A nanobody against a DUF7053 domain-containing protein

The target was a DUF7053 domain-containing protein from Pleosporomycetidae, possibly just one domain of it: MAPTTTVSTPLTTSTPELVVATMHNHEAFIKITTPALITYSKTSTEEPAVDVPITYSVTDKKLMGQTTYTLTLTNRATGIDTHVVAKPPVGSLIIKGEWRVVDGAIKEDVTIDTQFPMKNMVKGNIEKTHPEQHMGLIAEAGKA

The starting binder was a nanobody of 112 residues: EVQLVESGGGLVQAGGSLRLSCVASGISIKNKDLAWYRQPPGNERDWVATIMGDKTEYADSVKGRFTVSRDNAKNTLYLQMNSLEPEDTATYYCWDFFDDIWGQGTLVTVSS

Predicted complex (target, then binder):
Amino acid sequence: MAPTTTVSTPLTTSTPELVVATMHNHEAFIKITTPALITYSKTSTEEPAVDVPITYSVTDKKLMGQTTYTLTLTNRATGIDTHVVAKPPVGSLIIKGEWRVVDGAIKEDVTIDTQFPMKNMVKGNIEKTHPEQHMGLIAEAGKA
Amino acid sequence: EVQLVESGGGLVQAGGSLRLSCVASGISIKNKDLAWYRQPPGNERDWVATIMGDKTEYADSVKGRFTVSRDNAKNTLYLQMNSLEPEDTATYYCWDFFDDIWGQGTLVTVSS
């Protein structure tokens, strides 16, 4: 199934190996990709490893209160997979990301499973905000 | 205090027009993804229209008759409703999707 959208950001200041290592640091990844983060906690018992899904409960600040959702991170050899399950006031929302460091860039393929028109709103937000997240990961990887 | 307040609803005969307003306070609507929903009596809320930047989208049932717009200087979202039909009767809500803020609604009644 083709992704809903793809966001790609060239590596300018770091190496693929260091960027993947940063993605595999779940604390760093969550903090960089969740700018409104209040708190998170690991809810699964497994330790992070390649191809092992690790589940977190994540709480983000909203303008009026907060929201809590489930984030599953699965390290991959050349990146990371993300799986977000949220419960908006209307309908449901699942966002899957396949992050890969390939061809000198972070390539993020995103699949959004939600009711129209929320799909278009979420798509637009990802296209607007995720390049900055990619640059944040690259910058973090450059801190040797 | 953060609010969205809808106004402009009322009783109108079929074929008539109304313009709804959604005035925001405590937040700026600039760069916000905003939507109009409506709730017919005894039914669930249905999507009507969305504005994302300059891009607008409409439910099939209102396409060509309704227009969504925003005025950043007045911090206001509008819904222009033309060629109203009795099935347009509903309470109309504006919604800020990412902040999850709803207004209290404004009632539109279209009589035949």

The site combined a helical stretch of the target, including M118, N120, M121 and V122, with loops carrying K62 to M64, P88 to V90, F116 and P117. Nanobody numbering here is sequential along the chain. Nothing was measured: every structure was predicted, and every binding outcome was inferred from those predictions. Each variant was built on, and compared with, the best design so far, the incumbent.

We begin with A35S in the binder's CDR1 and F97W and F98I in CDR3. A35 had grazed target M121, F97 had packed against M118, M121 and V122, and F98 against M121 and N125. Computed binding went down, and no reliable pose emerged. Tryptophan may have been too bulky for that patch, though any of the changes could have been responsible.

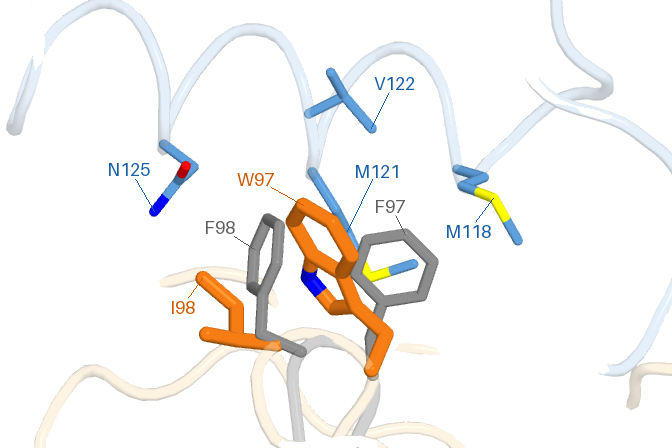
F97W and F98I near target M118, M121, V122 and N125, with old side chains gray, new ones orange and target residues blue. These views use one predicted model apiece and draw its polar contacts as dashes; some don't hold up in repeat predictions, and the text doesn't count them.

The second variant made F98L, D99F and I101L, all in CDR3. The old residues had touched target M121 and N125, L63, and M64, respectively. This was a predicted loss, with no dependable pose. Adding hydrophobic character to the loop was apparently not enough, even opposite a greasy surface.

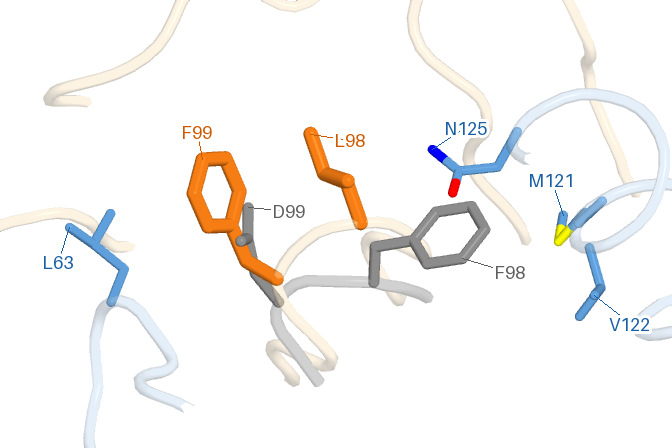
F98L and D99F near target L63, M121, V122 and N125.

Next came D33P, F97Y and D99N. CDR1's D33 had rested on target M121, F97 on the helical patch, and D99 on L63. The variant was expected to reduce affinity sharply, and its placement was uncertain. Proline could have strained CDR1, or tyrosine could have pushed a hydroxyl into nonpolar surroundings.

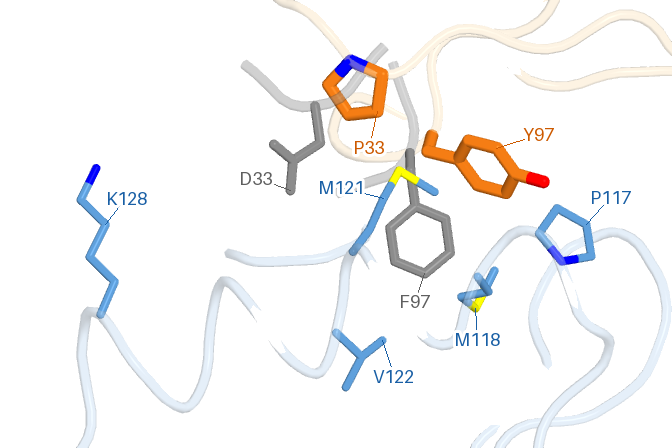
F97Y and D33P near target M118, M121 and V122.

The fourth variant combined M52Y and E57Q in CDR2 with D100E. M52 had packed against target N120 and M121, E57 had touched F116 and hydrogen-bonded to N120, and D100 had touched P89 and formed a salt bridge with K62. Predicted binding was about level, so the incumbent stayed. Y52 kept the same partners, Q57 held F116 without the hydrogen bond, and E100 kept the bridge while packing against K62 instead of P89. The hydrogen bond therefore seemed dispensable.

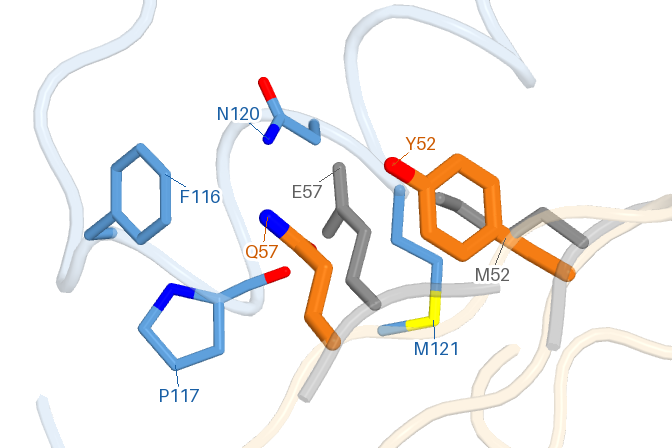
E57Q and M52Y near target F116, P117, N120 and M121.

D33N, E57Y and F98Y then replaced two of the binder's contacts with target M121, along with its link to F116 and N120. Computed binding fell steeply. With no trustworthy pose, the contacts could not explain why.

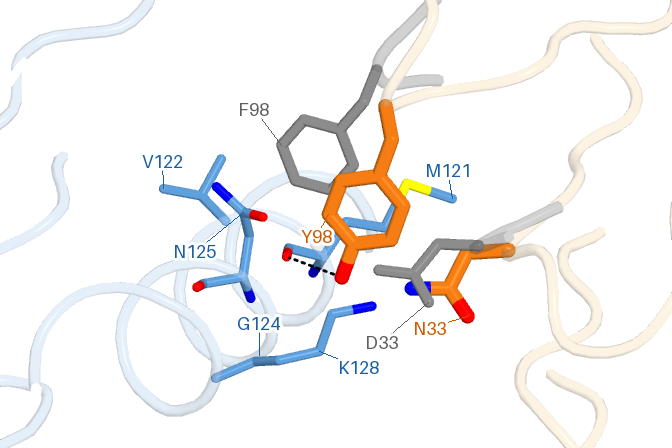
F98Y and D33N near target M121, V122 and N125.

The sixth variant carried K55E, F98Q and D99N. K55, in CDR2, had had no lasting contact, while F98 had leaned on target M121 and N125, and D99 on L63. It scored below the incumbent in the predictions. The model could not place it with confidence, leaving the cause open.

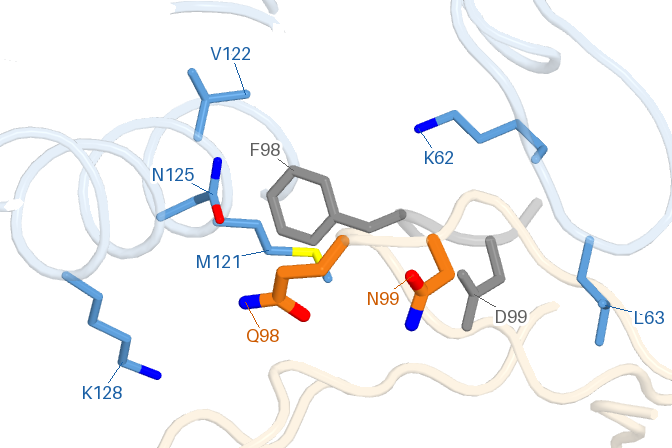
F98Q and D99N near target L63, M121 and N125.

D33R, F97Y and D99S revisited the positions facing target M121, the helical patch and L63. The result was a large predicted loss without a settled pose. Arginine reversed a charge and added length, and the tyrosine hydroxyl was back, so there was more than one plausible culprit.

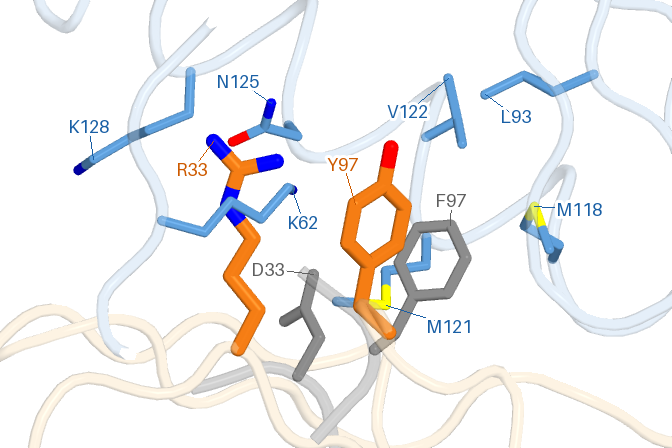
F97Y and D33R near target M118, M121, V122 and K128.

The eighth variant made L34S, D99I and D100T. CDR1's L34 had only brushed target M121, D99 had touched L63, and D100 had met K62 and P89. These changes were predicted to impair binding severely, and no convincing pose appeared. Threonine cannot form a salt bridge, and serine may have weakened the nanobody's own core.

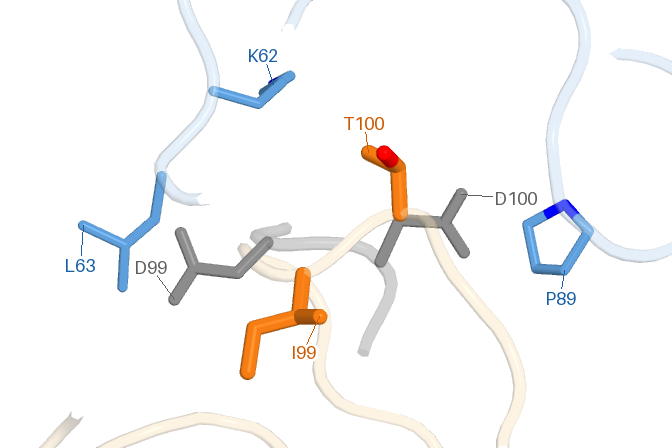
D100T and D99I near target K62, L63 and P89.

F97S, D100L and I101F altered the CDR3 residues against the target's helical patch, K62 and P89, and M64. Computed binding dropped, and the pose was unresolved. Giving up both an aromatic ring and a charge partner for K62 could account for that.

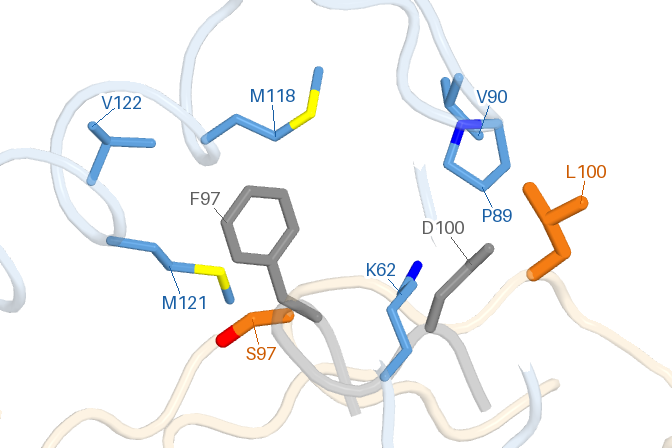
F97S and D100L, overlaid on the earlier design's pose, near target K62, P89, M118, M121 and V122.

The tenth variant brought I27V, D33W and E57N. I27, in CDR1, had skimmed target L63, D33 had touched M121, and E57 had met F116 and N120. Predicted affinity fell a long way, again without a credible pose. Every D33 replacement had now accompanied a large predicted loss, hinting that aspartate suited this spot, although it was never changed alone.

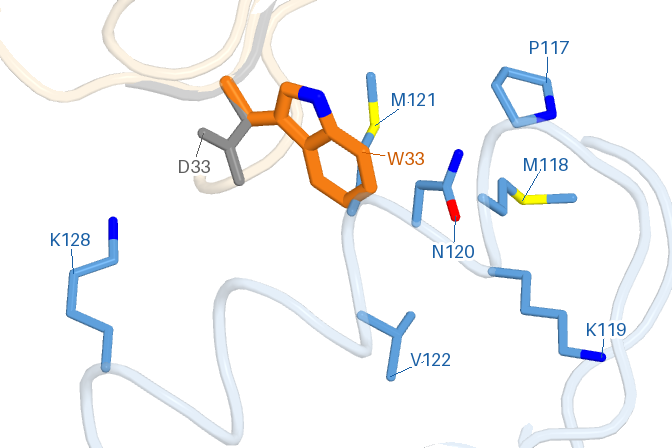
D33W, overlaid on the earlier design's pose, near target M118, N120 and M121.

A35I, M52Q and F98N came next, all around target M121. A35 had scarcely reached it, whereas M52 had packed against it and N120, and F98 against it and N125. Computed binding went up substantially, and this variant became the incumbent. I35 now packed against M121, Q52 only grazed its former partners, and N98 made no steady contact. In the binder's framework, Y37 gained target P89, and R45 hydrogen-bonded to the P89 backbone and packed against V90. The E57 hydrogen bond and the contact between D100 and P89 disappeared. Isoleucine plausibly filled space beside the methionine while the smaller residue at 98 let the nanobody resettle, but their contributions could not be separated.

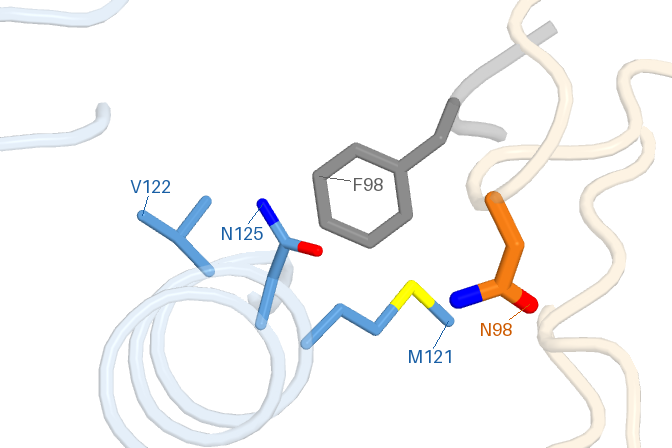
F98N near target M121, V122 and N125.

On that background came L34V, N98Q and D99N. L34 had brushed target M121, N98 had had no stable partner, and D99 had touched L63. Predicted binding hardly moved, and the incumbent was retained. V34 and Q98 stayed clear of the target, N99 still packed against L63, and Q52 drew closer to M121. The charge at 99 appeared unnecessary for that contact.

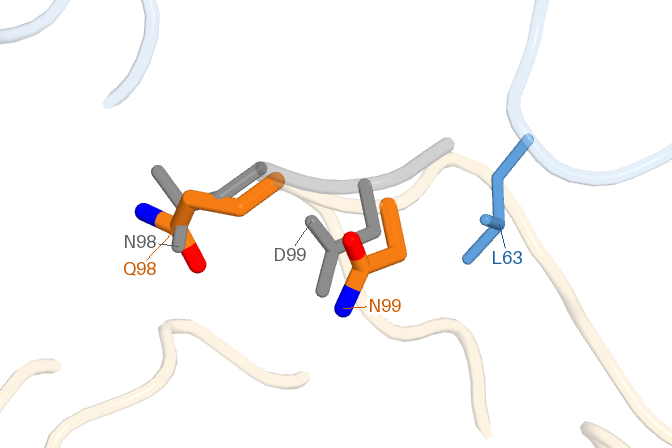
D99N and N98Q near target L63.

The thirteenth variant made I27F, L34V and F97K. I27 and L34 had lightly touched target L63 and M121, respectively, and F97 had covered M121 and V122. A large predicted loss followed. F27 packed against L63, V34 had no contact, and K97 kept M121 but lost V122. Binder W95 also lost V90, and the bridge from D100 to K62 broke. Since L34V had just been tolerated, suspicion fell mainly on lysine, a poor match for a hydrophobic patch, though I27F was not excluded.

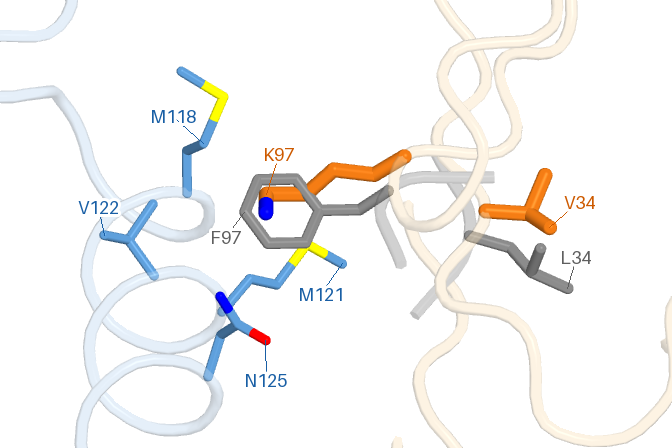
F97K and L34V near target M118, M121 and V122.

I35L, W95L and F97A followed. I35 had packed against target M121, CDR3's W95 had spanned P88, P89, V90 and M118, and F97 had covered M121 and V122. The changes were expected to reduce affinity greatly, and the pose became unreliable. Removing both aromatic side chains probably hollowed out the center of the interface.

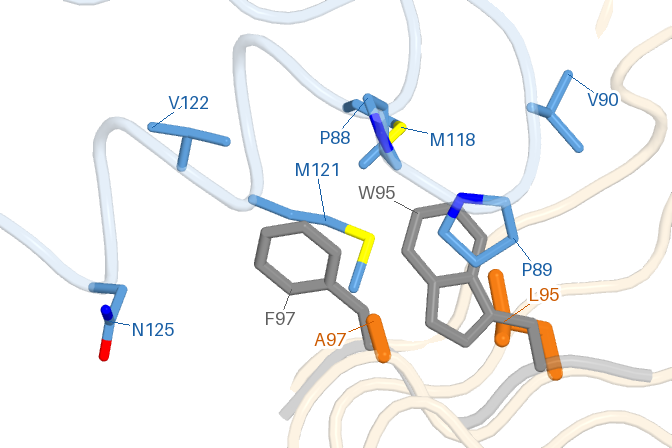
W95L and F97A near target P88, P89, V90, M118, M121 and V122.

The fifteenth variant combined K32N in CDR1 with L34V and N98Q. Only L34 had reached the target, and only faintly, at M121. This was a predicted gain, and all three changes were carried into a new incumbent. None of the new residues made a steady contact, so the contacts did not explain it. L34V and N98Q had been neutral alongside D99N, so either K32N helped, perhaps through loop shape or charge, or D99N had masked a benefit.

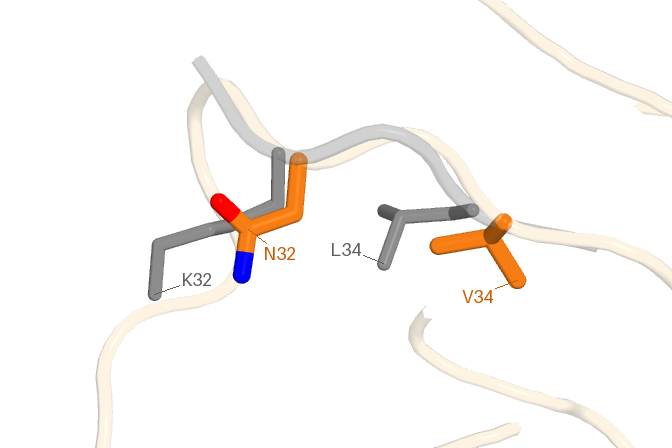
L34V and K32N, with no target residue near enough to be drawn.

Then came T50I, F97L and D100K. CDR2's T50 had touched target M121, F97 had packed against M118, M121 and V122, and D100 had paired with K62. The variant scored far below the incumbent in the predictions and lacked a secure pose. Lysine opposite lysine would be repulsive, and leucine may have covered the patch less well than a ring.

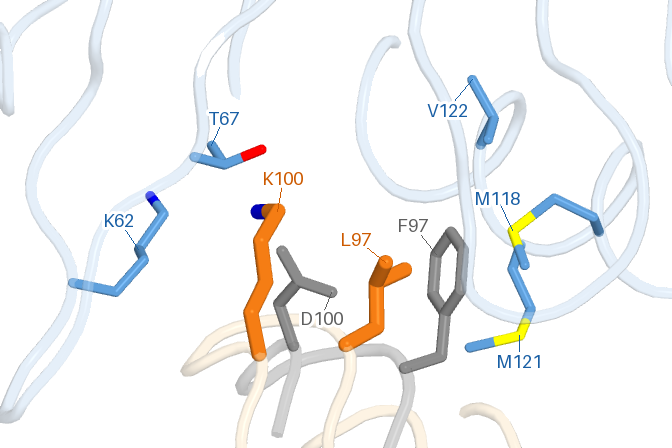
F97L and D100K near target K62, M118, M121 and V122.

The seventeenth variant made V34L, I35A and Q98N, all returns to earlier residues. Of those replaced, only I35 had held the target, at M121. Computed binding went down heavily. L34 and A35 merely grazed M121, and N98 made no steady contact. Binder Q52 gained N120 and W102 gained V90, but V2 lost L63, Y37 lost P89, and R45 lost its hydrogen bond. Because L34 and N98 had both been present in the eleventh variant, I35A was the likeliest cause, suggesting that isoleucine also helped seat the framework against the P89 loop.

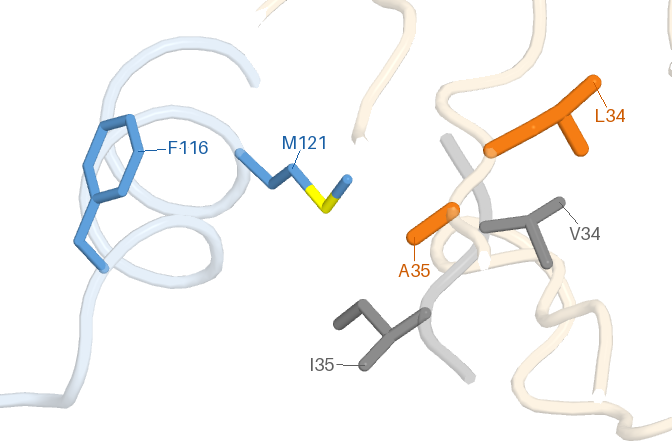
I35A and V34L near target F116 and M121.

The best design overall was the fifteenth variant, carrying K32N, L34V, A35I, M52Q and F98Q relative to the start. It was predicted to bind far better than the starting nanobody, with moderate confidence in its interface.

Its sequence was: EVQLVESGGGLVQAGGSLRLSCVASGISIKNNDVIWYRQPPGNERDWVATIQGDKTEYADSVKGRFTVSRDNAKNTLYLQMNSLEPEDTATYYCWDFQDDIWGQGTLVTVSS

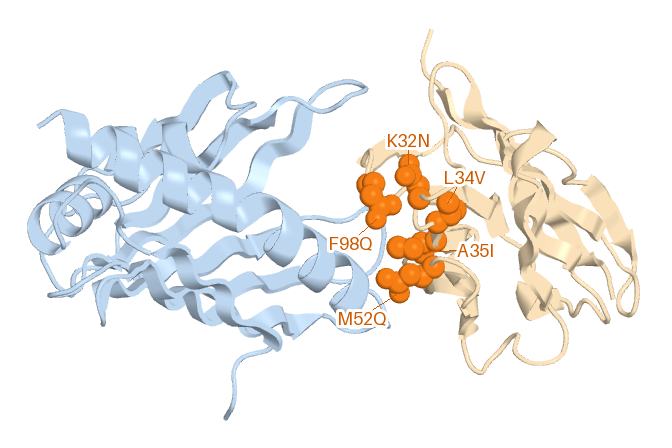
The final complex, with the target pale blue, the binder pale orange and side chains that differ from the start as orange spheres.

What the predictions favored against this target was close, mostly hydrophobic packing around its M121. On the binder, that meant isoleucine at 35, phenylalanine at 97 across M118, M121 and V122, and D33 and T50 alongside. W95 linked that helix to the target's P88 to V90 loop, supported by framework Y37, R45 and W102, while W47 covered F116 and P117. An acidic side chain at 100 paired with target K62, and V2, I27, D99 and I101 lined the L63 and M64 loop. Positions 52 and 98 could be polar and needed no firm contact.

The predictions argued against shrinking I35 or W95, replacing F97 or D33, and removing or reversing the charge at 100. Because the changes always came in groups, those warnings remained inferences from recurring patterns.